Shaping a nanobody against a ubiquitin Mut7-C domain-containing protein

The target is a ubiquitin Mut7-C domain-containing protein from Geobacteraceae, possibly just one domain of it.

Target sequence: MIEVTVNLLATFRTDRFKEEQQHVPEGTTVGSMVSAFGICEKEVGMALVNGRHAPMAHPLSHGDVLHLAPWIAGG

The site spans a helix (S32, M33, S35, A36, F37), a strand (E20, Q22, H23, V24) and nearby loop residues (M1, R16, F17, P25, T28, G38). The binder is a 126-residue nanobody, numbered sequentially rather than by an antibody scheme.

Starting nanobody: EVQLQASGGGLVQAGGSLRLSCAASGRTSSDYAMAWFRQAPGKEREFVTAINTKLGITSYTDSVKGRFTISRDNAKNTVYLEMNSLKPEDTAVYYCATGPGRAYLAIRSGGGVDYWGQGTQVTVSS

Nothing here is measured in a lab: a model predicts every structure and judges every effect from the computed interface. Each trial alters the running best, initially the starting nanobody, and is compared with it. Mutations are always in the nanobody.

Q: R102 in CDR3 only grazes the target's A36, F37 and G38. What does R102Y do?

A: Predicted affinity is essentially unchanged, and R102 stays. Tyrosine brushes the same residues plus S35. Neither side chain engages firmly, which may be why exchanging a charge for a ring matters little.

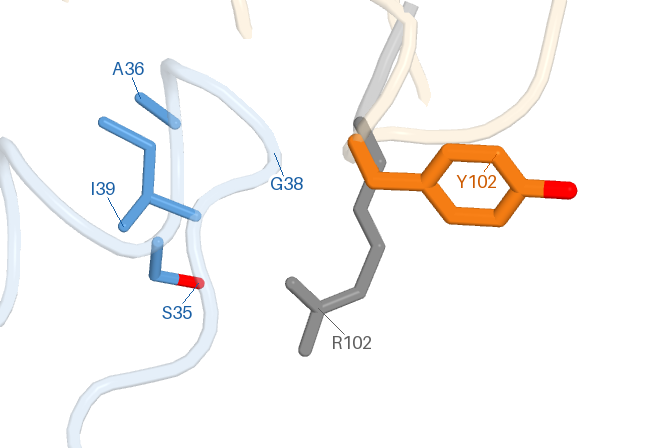
R102Y beside target S35, A36, G38 and I39, with the old side chain gray, the new one orange and the target's residues blue. Only one of the repeated predictions is pictured each time, with dashes for its possible hydrogen bonds; a bond that most other predictions lack is treated as absent in the text.

Q: I57 in CDR2 rests against the target's V24 and M33. How does I57Y fare?

A: It is predicted to impair binding and is dropped. The model cannot place the nanobody with confidence. A long ring with a polar tip may fit poorly between these hydrophobic residues.

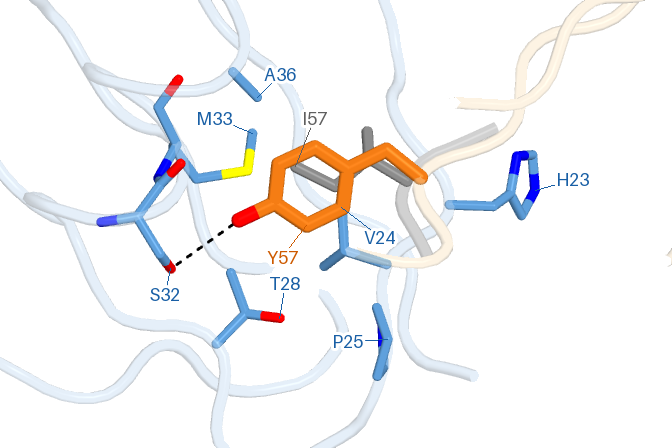
I57Y with target V24, M33 and their neighbors.

Q: Y104 in CDR3 hydrogen-bonds to the target's Q22. What follows from Y104S?

A: Predicted affinity is lower, so tyrosine stays. No reliable pose emerges. Serine also has a hydroxyl, but probably holds it too near the backbone to reach Q22.

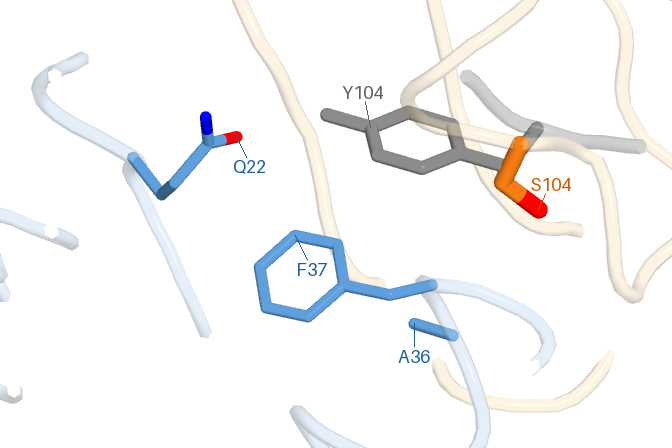
Y104S with target Q22, A36 and F37.

Q: G56 in CDR2 skims the target's M1, H23 and P25, while L105 in CDR3 packs against R16, F17 and F37. What about G56D+L105F?

A: The pair is expected to hurt and is discarded. The binding arrangement becomes uncertain. Aspartate might strain a turn that suits glycine, or phenylalanine might crowd the target's rings; the trial cannot separate these.

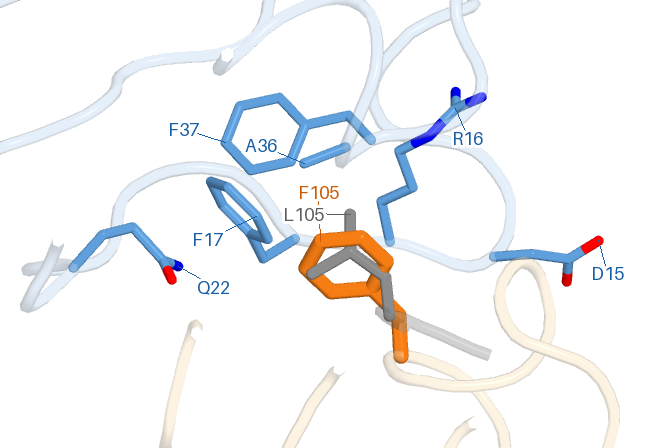
L105F with target R16, F17, F37 and nearby residues.

Q: N52 in CDR2 has a glancing contact with the target's A36, and Y104 bonds to Q22. What is the effect of N52I+Y104P?

A: Together they are predicted to impair binding, and neither is kept. There is no dependable pose to inspect. Proline cannot offer tyrosine's side-chain hydrogen bond and may bend CDR3, but N52I could also contribute.

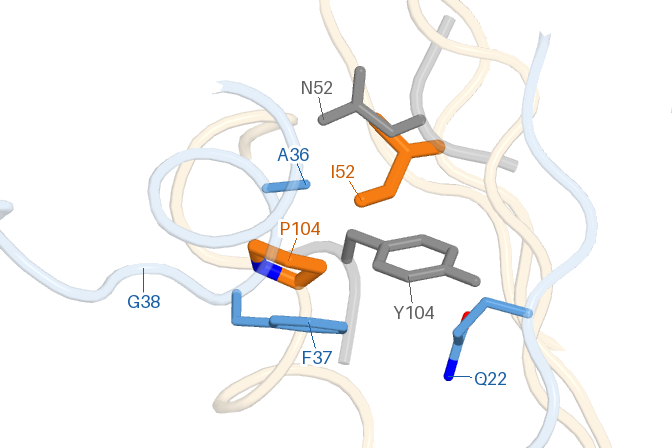
Y104P and N52I with target Q22, A36, F37 and G38.

Q: L55 in CDR2 lies against S32 and A36 on the target's helix. How does L55S compare?

A: Predicted affinity is higher, and this becomes the running best. Serine only brushes P25, T28, S32 and A36, but the nanobody's N52 now packs against A36. Perhaps leucine's branched shape keeps the loop from settling onto the helix.

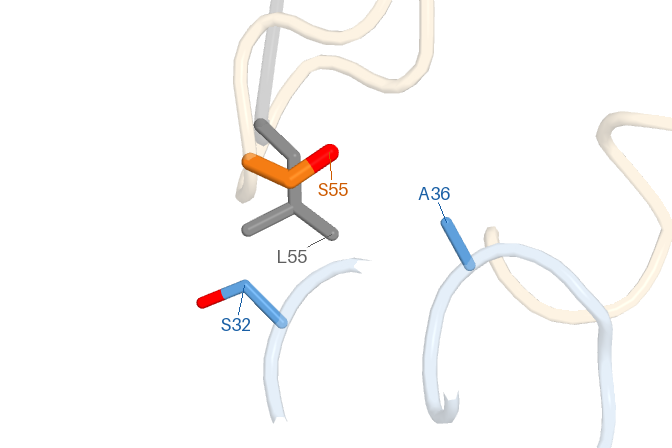
L55S with target S32 and A36.

Q: G101 in CDR3 makes marginal contact with the target's A36. What does G101A bring?

A: It is expected to hurt, so glycine remains. Alanine's contact with A36 is just as faint, and the nanobody's N52 loses its packing there. The added methyl group may shift the loops against one another.

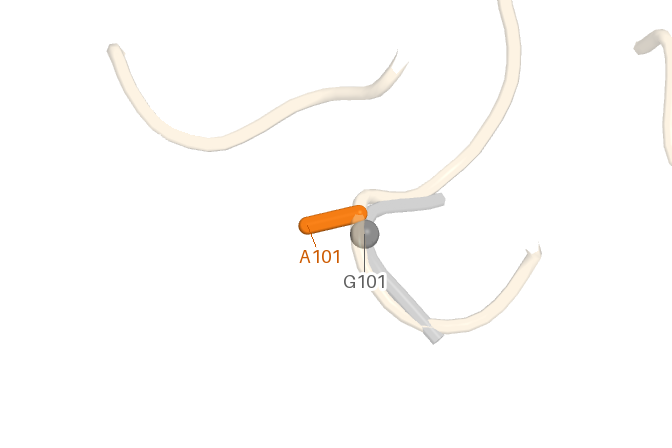
G101A, with no target residue close enough to be drawn.

Q: R108 in CDR3 forms a salt bridge with the target's E20. What happens with R108E?

A: Predicted affinity is far lower, and arginine is retained. The model finds no trustworthy pose. The likely cause is that an attractive pair gives way to two negative charges.

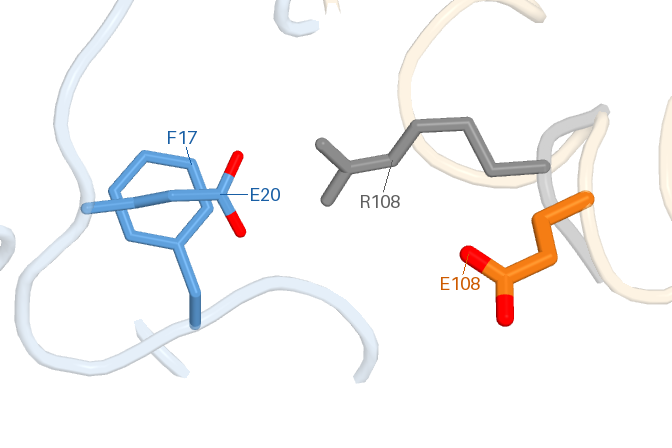
R108E laid onto the earlier design's pose, with target F17 and E20.

Q: I57 packs against the target's V24 and M33, and R108 pairs with E20. How does I57G+R108Y turn out?

A: The combination is predicted to impair binding severely and is set aside. Its placement is unresolved. Glycine removes a hydrophobic side chain and tyrosine removes a positive charge, so either or both could be responsible.

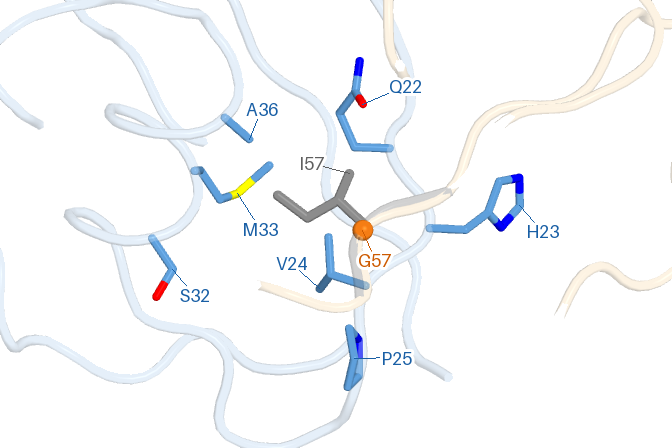
I57G laid onto the earlier design's pose, with target V24, M33 and surrounding residues.

Q: With isoleucine sitting on the target's V24 and M33, what does I57V do?

A: It is expected to hurt greatly, so I57 stays. No convincing pose is found, although valine is only one carbon smaller. Taken with I57Y, this suggests that the spot needs a particular shape and reach.

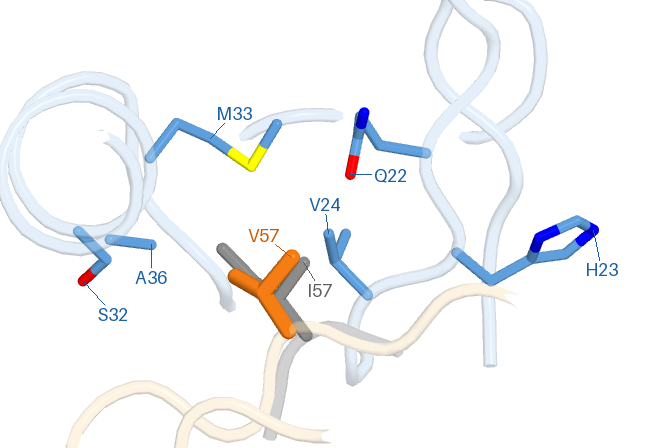
I57V with target Q22, V24, M33 and adjacent residues.

Q: In the running best, N52 packs against the target's A36. What comes of N52M?

A: Predicted affinity falls sharply, and asparagine is kept. The model cannot settle on a pose. Methionine may be too long for the space, or asparagine's amide may help hold CDR2 in shape.

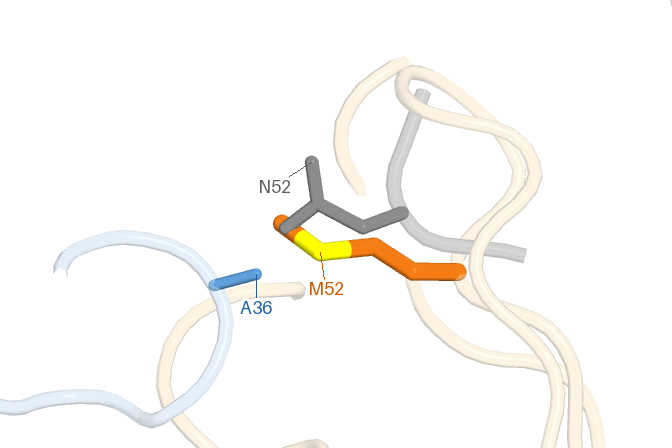
N52M with target A36.

Q: T58 in CDR2 packs against the target's M1 and shares a backbone hydrogen bond with H23. G99 in CDR3 has no consistent target contact. What about T58A+G99A?

A: The pair is predicted to improve binding and joins S55 in the running best. A58 gives up the M1 packing but keeps the H23 bond, which needs no side chain. A99 makes no steady contact, while the nanobody's Y104 picks up the hydrogen bond to Q22 also seen at the start. A better-seated CDR2 or a stiffer CDR3 could explain the gain, but neither mutation can be credited alone.

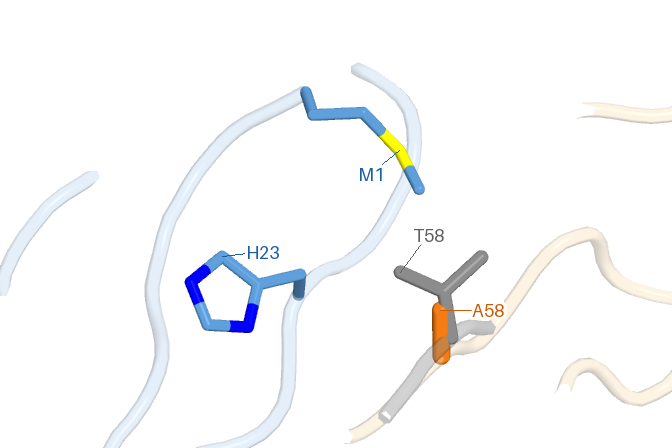
T58A with target M1 and H23.

Q: Y104 now bonds to the target's Q22 and packs against Q22, A36 and F37. What is the result of Y104F?

A: It is predicted to impair binding strongly and is not adopted. The pose is uncertain. Phenylalanine lacks only the hydroxyl, which points to the Q22 hydrogen bond as an anchor.

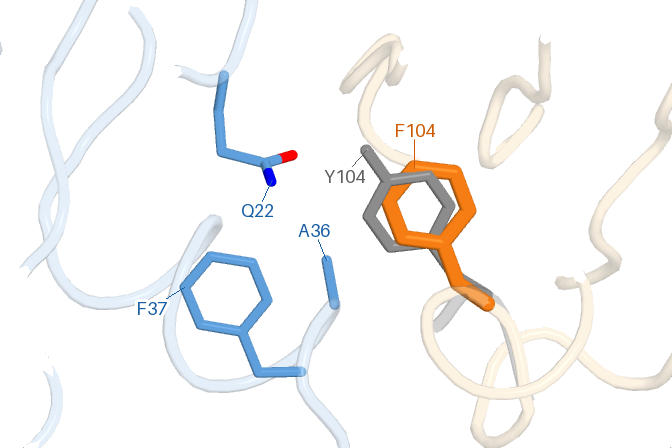
Y104F laid onto the earlier design's pose, with target Q22, A36 and F37.

Q: L105 nestles against the target's R16, F17 and F37. How does L105Y do?

A: Predicted affinity is much lower, so leucine remains. No pose is well supported. Aromatic neighbors need not welcome another ring, and tyrosine may be too bulky here, as phenylalanine may have been.

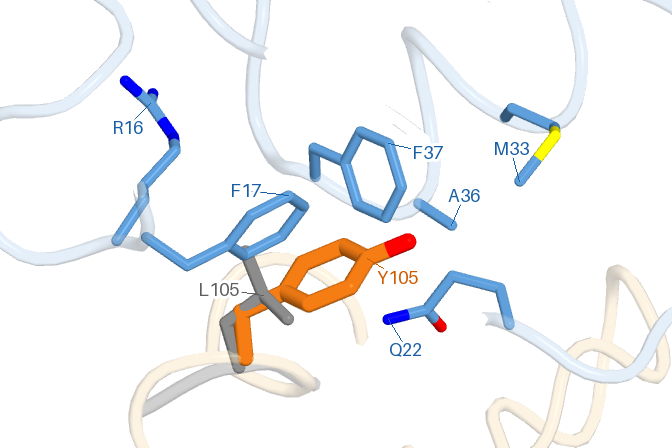
L105Y laid onto the earlier design's pose, with target R16, F17, F37 and their neighbors.

Q: S55 lightly brushes the target's P25, T28 and A36. What does S55F change?

A: It is expected to help greatly, and the running best now carries F55, A58 and A99. Phenylalanine packs against S32, S35 and A36. Since serine outranks leucine earlier, hydrophobic bulk alone is an unlikely explanation. A flat ring may lie along these small helix residues in a way that branched leucine cannot.

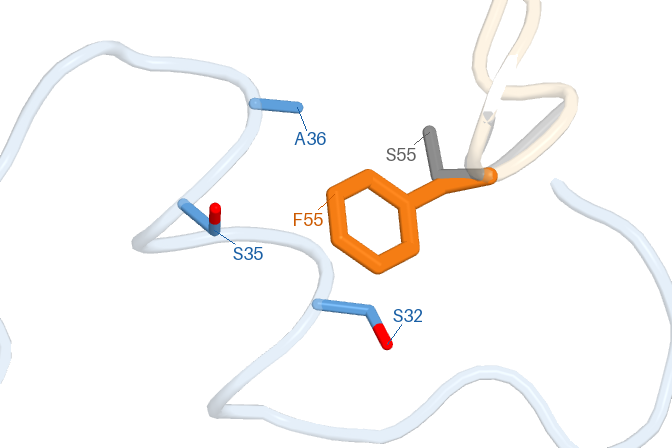
S55F with target S32, S35 and A36.

Q: G56 grazes the target's M1, H23, V24 and P25, and R108 bridges to E20. What follows from G56A+R108K?

A: Predicted affinity is lower, and both mutations are dropped. A56 packs against P25 and K108 still forms the salt bridge, so the contacts do not explain the decline. The loop may prefer glycine, or E20 may prefer arginine's broader charged group.

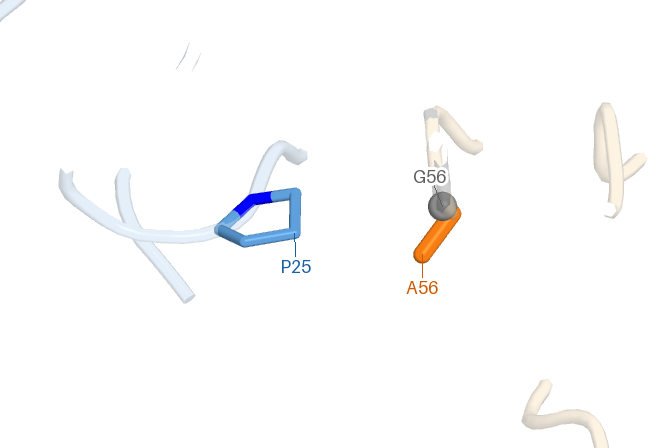
G56A with target P25.

Q: F55 covers the target's S32, S35 and A36, while G101 just reaches A36. What is the effect of F55Y+G101R?

A: The pair is expected to hurt badly and is discarded. Y55 only grazes A36, and R101 finds no steady partner. The nanobody also loses the packing of N52 on A36 and of I57 on T28. G101A alone costs that same N52 contact, so arginine is a plausible cause, but tyrosine's hydroxyl cannot be cleared.

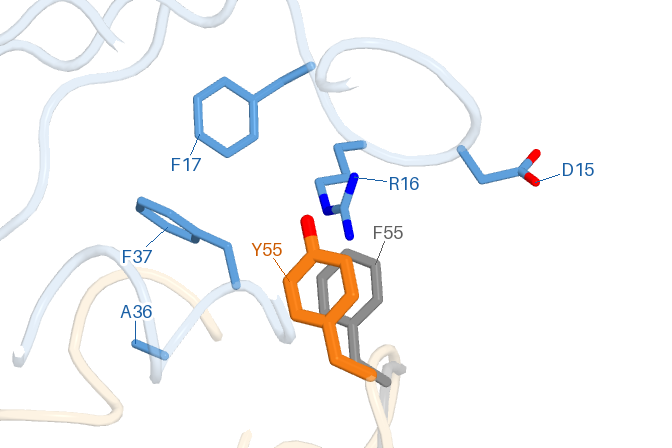
F55Y, with the old binder laid onto the new pose, near target R16, F17, A36 and F37.

Q: A58 hydrogen-bonds through its backbone to the target's H23, and L105 packs against R16, F17 and F37. How does A58Q+L105K fare?

A: A large loss of affinity is predicted, and neither mutation is carried forward. The model offers no reliable pose. Lysine would put a positive charge beside R16 and two nonpolar rings, though glutamine's share is unknown.

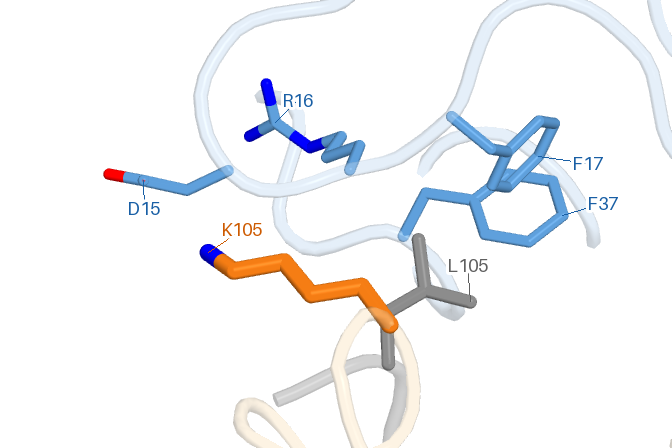
L105K with target D15, R16, F17 and F37.

Q: Y104 still bonds to the target's Q22 and packs against Q22, A36 and F37. What does Y104F do with F55 present?

A: Again it is predicted to impair binding severely, so tyrosine stays. F104 loses the hydrogen bond and only skims those three residues. The nanobody's N52 loses its packing on A36, and I57 its packing on Q22 and T28. The hydroxyl therefore seems to help seat CDR2 as well as CDR3.

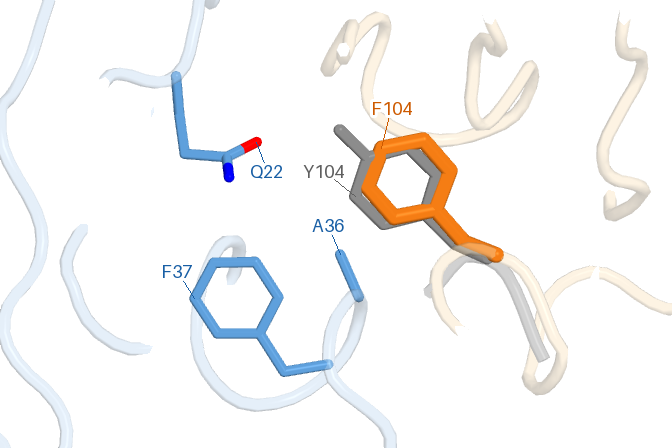
Y104F with target Q22, A36 and F37.

The best design overall is the starting nanobody with L55F+T58A+G99A, position 55 having passed through serine. Its interface is confidently modelled, and its predicted affinity is far higher than at the start.

Final nanobody: EVQLQASGGGLVQAGGSLRLSCAASGRTSSDYAMAWFRQAPGKEREFVTAINTKFGIASYTDSVKGRFTISRDNAKNTVYLEMNSLKPEDTAVYYCATAPGRAYLAIRSGGGVDYWGQGTQVTVSS

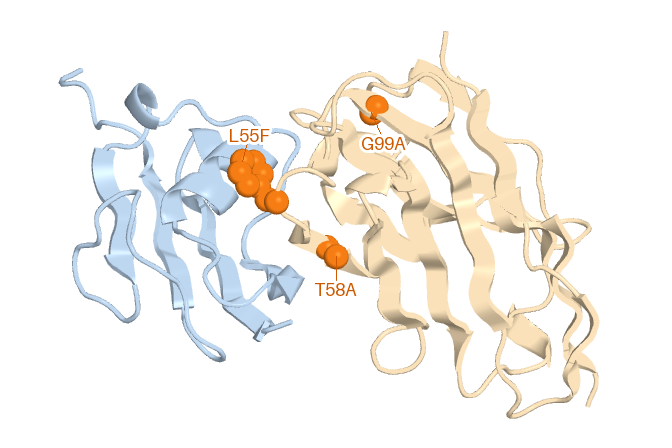
The whole final complex, with the target pale blue, the binder pale orange and the side chains that differ from the start as orange spheres.

Against this target, the predictions favor close-fitting hydrophobic contacts alongside a few polar anchors. In CDR2, they favor phenylalanine at 55 over the target's S32, S35 and A36, isoleucine at 57 against Q22, V24, T28, S32 and M33, and asparagine at 52 beside A36. Position 58 contributes a backbone bond to H23, a target residue that the untested framework Y60 also packs against. Alanine at 58 and 99 is favored as a pair.

In CDR3, the predictions favor tyrosine at 104, with both ring and hydroxyl, for the target's Q22, leucine at 105 for R16, F17 and F37, and arginine at 108 for E20. Position 102 accepts arginine or tyrosine.

They argue against resizing I57, lengthening N52, removing the Y104 hydroxyl, putting tyrosine at 105, reversing the charge at 108 or adding a side chain at 101. Keeping G56 and avoiding phenylalanine or lysine at 105 also look prudent, although that evidence comes only from paired mutations.